# Mutating a nanobody against a Cupriavidus response regulator

The target is a response regulator transcription factor from Cupriavidus, possibly just one domain of it.

Target sequence: MPNPSTLVPLISVVEDDPGVRTALGGLIRSLRLPVALYATPRAFLQSAKLAATTCLIADIELPLMSGFALYASLLAAGYRMPVIFMTAAADDACREQAALLHAAALLEKPFLPSAMVGAIEHALAISPS

Starting nanobody, numbered sequentially along the chain: QVQLVESGGGLVQAGGSLRLSCAASGFTSDLWIVYWYRQAPGKEREWVAAILWIVGSTRYADSVKGRFTISRDNAKNTVYLQMNSLKPEDTAVYYCNVRDISYPRAGDNYWGQGTQVTVSA

Predicted complex (target, then binder):
């Protein structure tokens, strides 16, 4: 089982929209947290930084593989970092799926920066050590 | 060609137990959630329990927590709903429902034919 980093938390972001991805990178760096940005689930899954990730932020609406499918695959592979999901529309089915995956948060776009900051703080507080 | 077949329903006295089965075939991946729903006469269909197939995590409606258990058998590609301490209010047609989570909004949604559970006082 991969262990979370004991030195510095790493936030990994999977988001295909370059504007959203860039904005999240800036927000997370403003919190003085390391961040790795990925345009696709495949890029994240193949990354050398996967095992060092202490919190995943993932858009649900990703091409070829949903954010739900990405996180379910990580759980099956034994990873346990918390996830924050983002979605264009949080309907009841979306909320039920996020709950079944025990997501730390589900944020509907557009969200206030403070909502993402609060979600990150919560996720890092529950991250396994 | 995904197919779902429920079985295991029947008549049981209050306080009794039943185990429902949902046998699934035709899936090409493990990225699906199996739900049990139920519908009593004259009522809307309501969610009962869910299991994420690939890891086995589960959730339950408040009305059944502690009495019902959803589980899976990978070898038989089958999901079970163990129903204990049954009450007359549990009387309904029980449906299994499968959602493919590979694609967020284009995921397929499959229903079985349903199996009747009748709980007598």
């Amino acid at each position: 089982m991969p262990n979370p980093s004991t030195l510095v938390p790493l936030i990994s972001v999977v988001e295909d929209d370059p504007g959203v991805r860039t904005a999240l990178g800036g927000l997370i760096r403003s919190l003085r947290l390391p961040v790795a940005l990925y345009a696709t689930p495949r890029a994240f899954l193949q990354s050398a930084k996967l095992a060092a990730t202490t919190c995943l932020i993932a858009d649900i609406e990703l091409p070829l593989m949903s954010g739900f499918a990405l996180y379910a695959s990580l759980l099956a592979a034994g990873y346990r970092m918390p996830v924050i999901f983002m979605t264009a529309a949080a309907d009841d089915a979306c909320r039920e799926q996020a709950a079944l995956l025990h997501a730390a948060a589900l944020l509907e776009k557009p969200f206030l920066p403070s909502a993402m900051v609060g979600a990150i703080e919560h996720a890092l507080a529950i991250s396994p050590s | 060609q995904v197919q779902l077949v429920e079985s295991g329903g029947g008549l049981v006295q209050a306080g009794g137990s039943l185990r429902l089965s949902c046998a699934a075939s035709g899936f090409t991946s493990d990225l699906w959630i199996v739900y049990w729903y139920r519908q009593a006469p004259g009522k809307e269909r309501e969610w009962v329990a869910a299991i994420l197939w690939i890891v086995g995590s589960t959730r339950y409606a408040d009305s059944v927590k502690g009495r019902f258990t959803i589980s899976r058998d990978n070898a038989k590609n089958t999901v079970y709903l163990q129903m204990n301490s049954l009450k007359p209010e549990d009387t309904a047609v029980y449906y299994c429902n499968v959602r493919d989570i590979s694609y967020p909004r284009a995921g397929d949604n499959y229903w079985g034919q349903g199996t009747q559970v009748t709980v007598s006082a």

All structures and binding changes here are computed predictions, and none is a measurement.

## 1. R59→P

R59, in the nanobody's CDR2, rests against A99 and L100 on a target helix. Proline here is predicted to weaken binding sharply, and the complex has no reliable placement. Proline lacks both arginine's reach and a backbone NH, so it probably costs the contacts and may distort the local fold too.

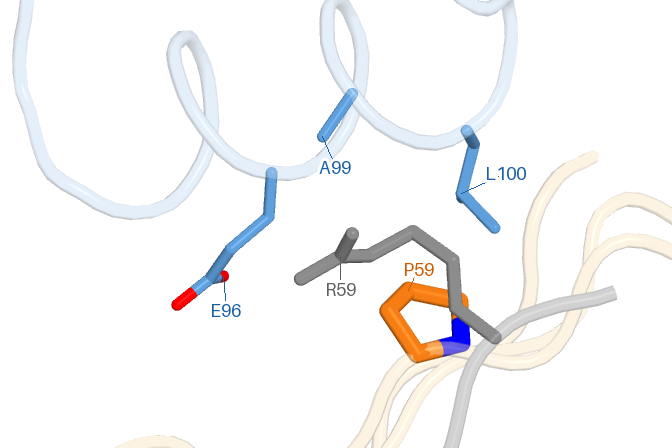
R59→P beside target E96, A99 and L100, with the old side chain gray, the new one orange and target residues blue. Throughout, dashed lines are the polar contacts of just the one model drawn; some don't hold up in repeat predictions, and the text doesn't count them.

## 2. I33→T

In CDR1, I33 lies against target Q97 and L100. The mutant comes out ahead in the prediction and becomes the best design so far.

T33 still touches L100 and now hydrogen-bonds to Q97, while nanobody I101 picks up contacts with target A69 and Q97. Threonine keeps a branched shape but adds a hydroxyl, which likely suits a glutamine neighbor better than plain hydrocarbon does.

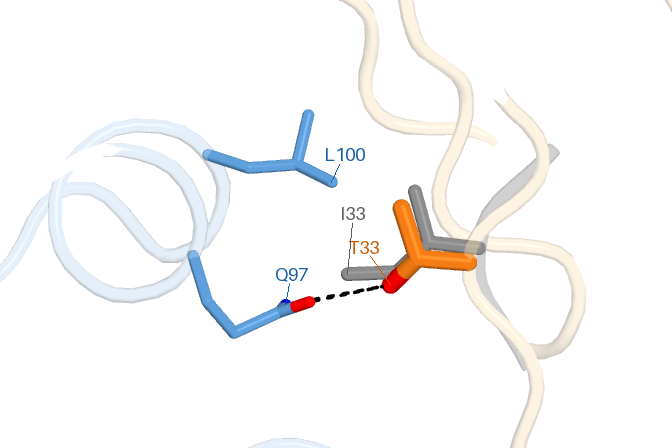
I33→T with target Q97 and L100.

## 3. I101→Q

I101 in CDR3 makes a backbone hydrogen bond to target S66, and it nestles against F68, A69 and Q97. With glutamine, predicted binding is greatly reduced and no trustworthy complex emerges. The likely problem is a polar amide placed against the nonpolar F68 and A69, where it would shed water for little return.

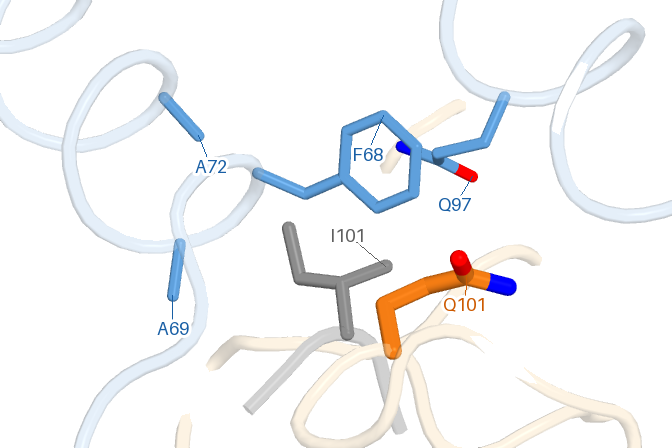
I101→Q near target F68, A69, A72 and Q97.

## 4. V55→W + T58→F + S102→T

In CDR2, V55 contacts target L75 and A76, and T58 only grazes L100. S102 in CDR3 shares a backbone-to-backbone hydrogen bond with target S66. This combination is disfavored by the calculation.

W55 keeps L75 but trades A76 for R80. F58 gains nothing, T102 preserves the backbone bond, and nanobody Y103 makes contact with target L64. Tryptophan may be too large to sit snugly by A76, though it isn't tested alone.

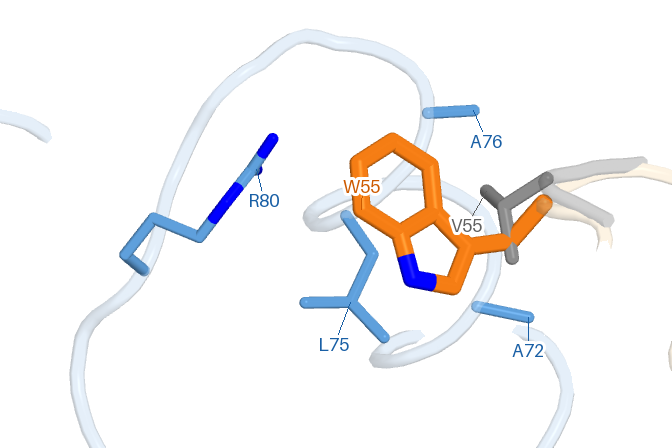
V55→W with target A72, L75, A76 and R80.

## 5. L52→I + R99→I + S102→T

L52 in CDR2 sits against target L100 and L101. In CDR3, R99 just brushes target A93, and S102 has its backbone bond to S66. The mutant falls far behind in the prediction, with no dependable binding position.

T102 was compatible with a bound complex in mutant 4, so suspicion falls more on the other two mutations. Isoleucine branches closer to the backbone than leucine and might fit the target's leucines less well.

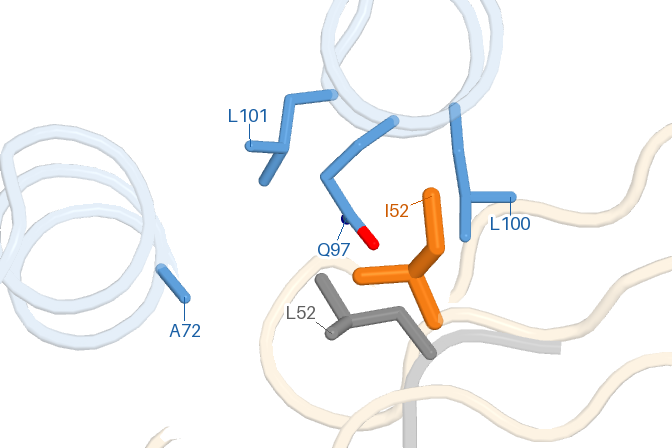
L52→I laid onto the earlier design's pose, with target A72, Q97, L100 and L101.

## 6. R59→H + P104→K

R59 leans on target A99 and L100, while P104 in CDR3 touches the target loop residues I60, E61 and S66. Together these mutations are predicted to weaken binding severely, leaving the nanobody's placement uncertain. Histidine shortens the reach at 59, and lysine brings a charge near nonpolar I60 while removing proline's rigidity. Either could be responsible.

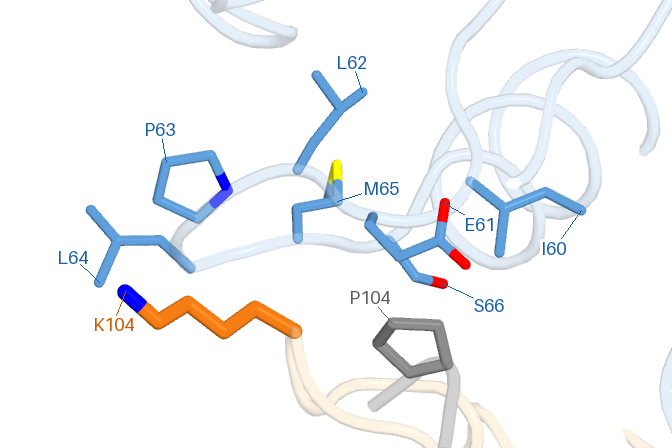
P104→K laid onto the earlier design's pose, beside the target stretch from I60 to S66.

## 7. L31→W + R59→L

L31 in CDR1 has only glancing contact with target A69 and S73, and R59 covers A99 and L100. The calculation strongly disfavors the pair and yields no credible complex. Tryptophan could crowd the helix carrying A69. However, this is also another large loss involving R59, which hints that a hydrophobic side chain can't stand in for that arginine.

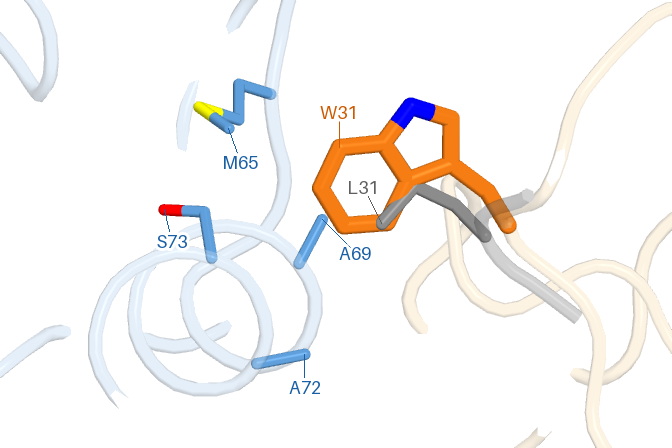
L31→W near target M65, A69, A72 and S73.

## 8. R99→F

Nanobody R99 makes only marginal contact with target A93. Yet predicted binding is drastically reduced, and the mutant has no convincing bound arrangement.

The contacts don't explain this. R99 may support the shape of CDR3, or phenylalanine may simply not fit. The result also means that losing R99 could account for mutant 5.

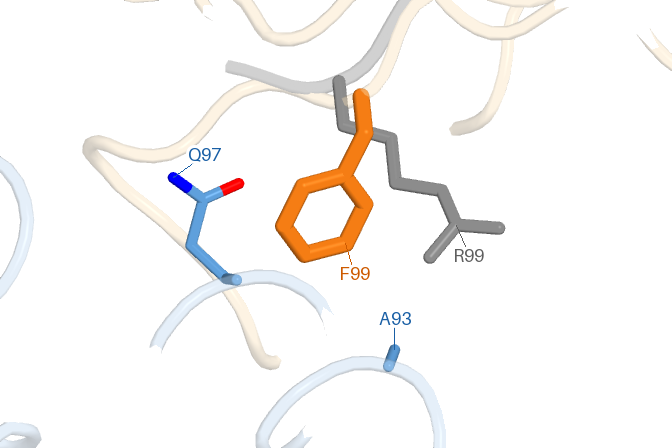
R99→F beside target A93 and Q97.

## 9. L31→V + S102→K + R105→H

L31 skims target A69 and S73, and S102 bonds to the S66 backbone. R105 in CDR3 is much busier, forming salt bridges with target E61 and D91 and hydrogen bonds to T87 and the A89 backbone. This mutant comes out behind in the prediction.

V31 has no consistent contact, and K102 loses the backbone bond, only brushing S66 and A69. H105 hydrogen-bonds to E61 and D91 and touches A89 and C94, but the salt bridges are gone. A short, mostly neutral histidine is probably a poorer partner for two carboxylates, though the other losses may contribute.

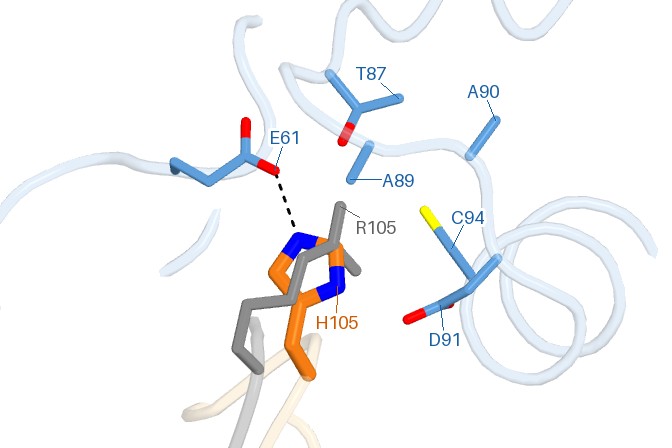
R105→H among target E61, T87, A89, A90, D91 and C94.

## 10. I54→F + T58→W

Both positions are in CDR2, where I54 touches target A76 and T58 scarcely reaches L100. The pair is predicted to weaken binding substantially, and the complex can't be placed with confidence. Two large aromatics may be more than this loop can accommodate against the target's helices, but their effects can't be separated.

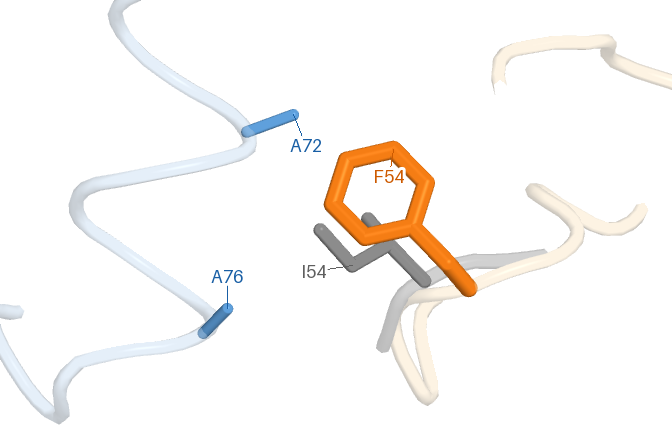
I54→F with target A72 and A76.

## 11. V55→I + P104→Y + G107→S

V55 meets target L75 and A76, P104 meets I60, E61 and S66, and G107 in CDR3 has no lasting target contact. Predicted binding is improved, so all three mutations carry forward in the best design so far.

I55 keeps valine's partners, and S107 stays out of the interface. Y104 lies against target I60, F68 and C94 and hydrogen-bonds to the C94 backbone. Nanobody Y103 gains contact with target L64, while T33 loses L100 and I101 loses A69. Tyrosine is the most plausible contributor, since its ring suits a hydrophobic patch and its hydroxyl can bond at the edge, but this mutant doesn't isolate it.

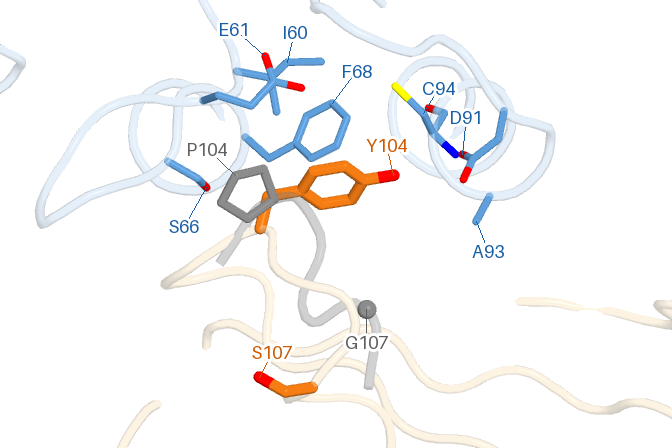
P104→Y and G107→S, with target residues including I60, F68 and C94.

## 12. S102→L + Y103→S + Y104→G

Along CDR3, S102 bonds to the target's S66 backbone, Y103 rests on L64, and Y104 engages I60, F68 and C94. The calculation disfavors this mutant.

L102 retains the backbone pairing, adds another hydrogen bond to S66 and reaches target M65. S103 and G104, however, hardly meet the target. Stripping out two aromatic rings likely costs more than the leucine can return.

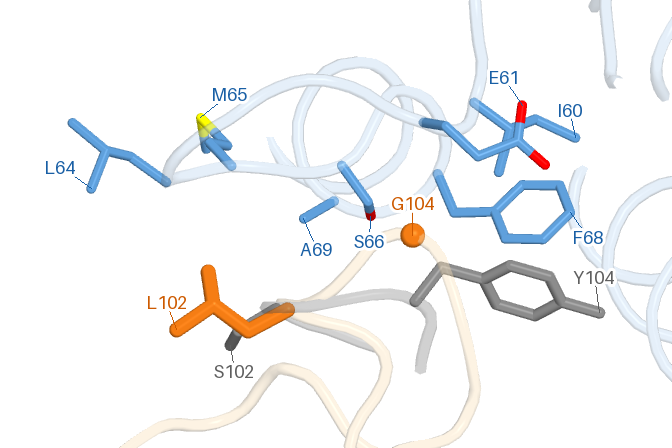
Y104→G and S102→L, with target residues including I60, M65, S66 and F68.

## 13. I101→F + Y103→Q

I101 bonds to target S66 through its backbone and contacts F68 and Q97, while Y103 lies on L64. This mutant ends up far behind in the prediction.

F101 keeps the same partners, but Q103 only skims L64 and S66, and nanobody Y104 loses its packing against target F68 and C94. The bulkier F101 may displace Y104 from their shared neighbor F68, or losing the ring at 103 may loosen the loop.

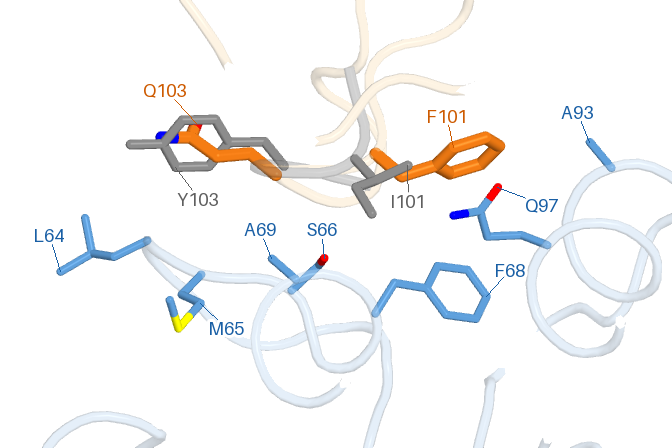
I101→F and Y103→Q, with target residues including L64, S66, F68 and Q97.

## 14. L52→V + R99→H

L52 contacts target L100 and L101, and R99 lightly touches A93. Predicted binding is reduced by a wide margin, with no reliable docking position. Valine may be too short to reach the two leucines. But replacing R99 alone caused a similar collapse in mutant 8, so this says little about L52 itself.

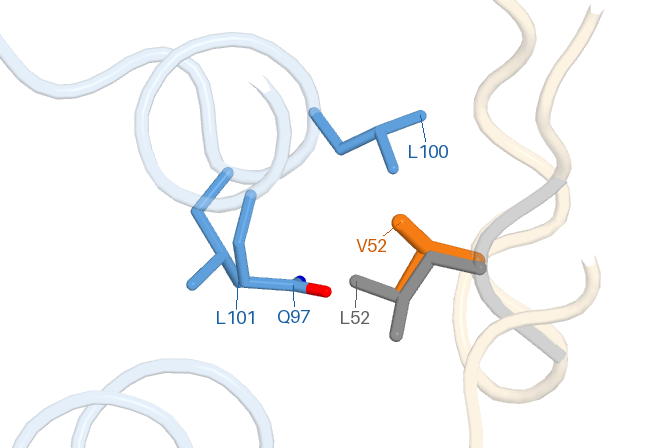
L52→V laid onto the earlier design's pose, with target Q97, L100 and L101.

## 15. S102→L + Y103→H

S102 offers target S66 its backbone bond, and Y103 sits against L64. The pair is predicted to strengthen binding and is kept in the best design so far.

L102 preserves the bond and adds hydrophobic contact with target M65. H103 stays against L64 and also hydrogen-bonds to its backbone. Nanobody I101 regains target A69 and R105 nestles against E61, although Y104 no longer leans on C94. L102 also appeared in mutant 12, so the difference probably lies in keeping rings at 103 and 104.

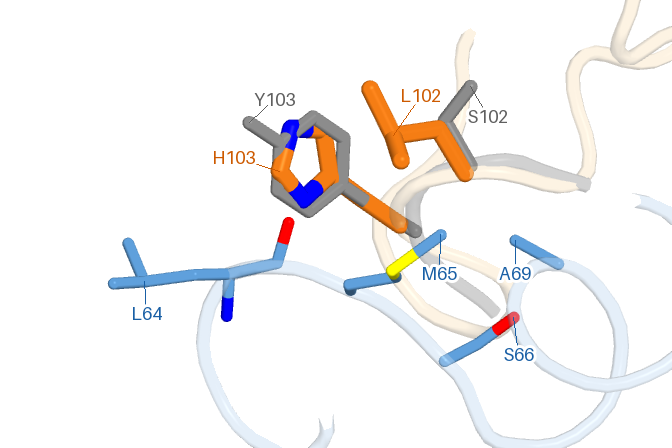
S102→L and Y103→H with target L64, M65, S66 and A69.

## 16. Y104→G

Y104 contacts target I60 and F68 and hydrogen-bonds to the C94 backbone. Glycine is disfavored by the calculation.

G104 merely grazes S66, and nanobody H103 loses its bond to the target's L64 backbone. This single mutation shows that the tyrosine matters in the prediction, likely both by filling the hydrophobic patch and by steadying the neighboring loop.

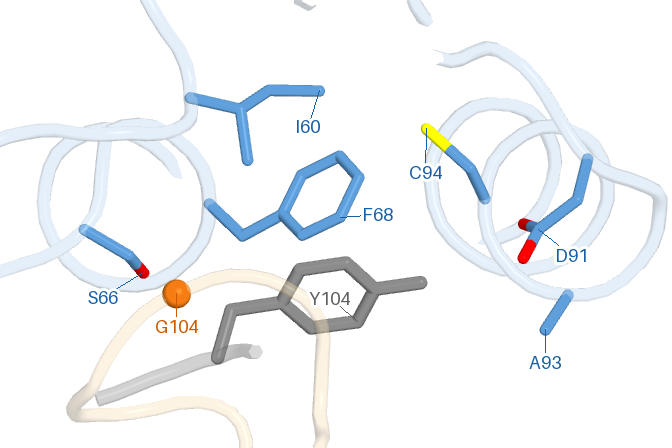
Y104→G with target I60, S66, F68, D91, A93 and C94.

## 17. I54→V + R59→K + I101→P

I54 touches target A76, and R59 now forms a salt bridge with E96 as well as contacting A99 and L100. I101 bonds to S66 and lies against F68 and A69. The combination is predicted to weaken binding greatly.

The nanobody adopts a different pose. V54 moves to target L45 and Q46, while K59 lands by A76, A77 and G78, close to the like-charged R80. P101 touches M65 and makes a backbone bond with S66. Altering three interface residues at once probably undermines the original arrangement, and no single mutation can be blamed.

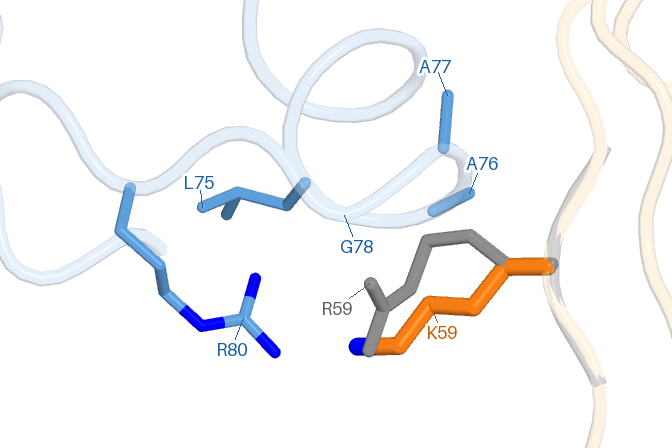
R59→K with the old binder laid onto the new pose, beside target L75, A76, A77, G78 and R80.

## The best design and what the target wants

The best design overall is mutant 15, which carries I33→T + V55→I + S102→L + Y103→H + P104→Y + G107→S. Its predicted binding is greatly improved over the start, and its interface is modelled with confidence.

Final sequence: QVQLVESGGGLVQAGGSLRLSCAASGFTSDLWTVYWYRQAPGKEREWVAAILWIIGSTRYADSVKGRFTISRDNAKNTVYLQMNSLKPEDTAVYYCNVRDILHYRASDNYWGQGTQVTVSA

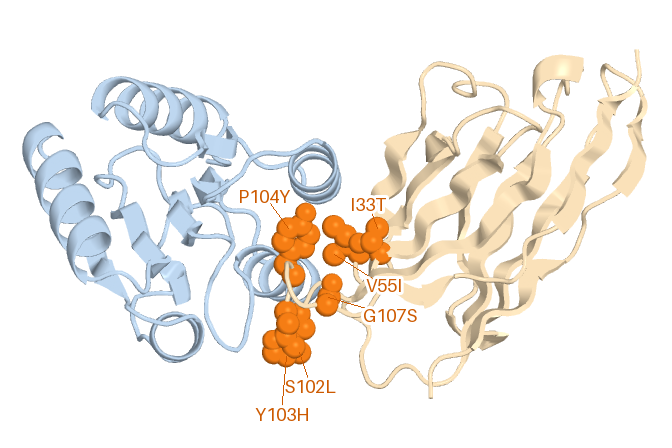
The whole final complex, with the target pale blue, the nanobody pale orange and side chains that differ from the start as orange spheres.

In CDR3, the predictions favor isoleucine at 101 against target F68 and A69, and leucine at 102 against M65, with both backbones bonding to S66. They favor histidine at 103 along target L64, and tyrosine at 104 to cover I60 and F68 while bonding to C94. Arginine at 105 complements the target's acidic E61 and D91.

Against the target's helices, the predictions favor a small polar threonine at 33 for Q97, and aliphatic side chains at 52, 54 and 55 for L100, L101, L75 and A76. Nanobody S57 bonds to the target's L100 backbone, and R59 both pairs with E96 and covers A99 and L100.

The clearest things to avoid, each disfavored on its own, are proline at 59, phenylalanine at 99, glutamine at 101 and glycine at 104. Large aromatics at 54, 55 and 58 also fare poorly in the calculation, though only in combinations. Every mutant that replaces nanobody R59 or R99 falls far behind in the prediction, so both arginines are worth keeping, even though R99 hardly reaches the target.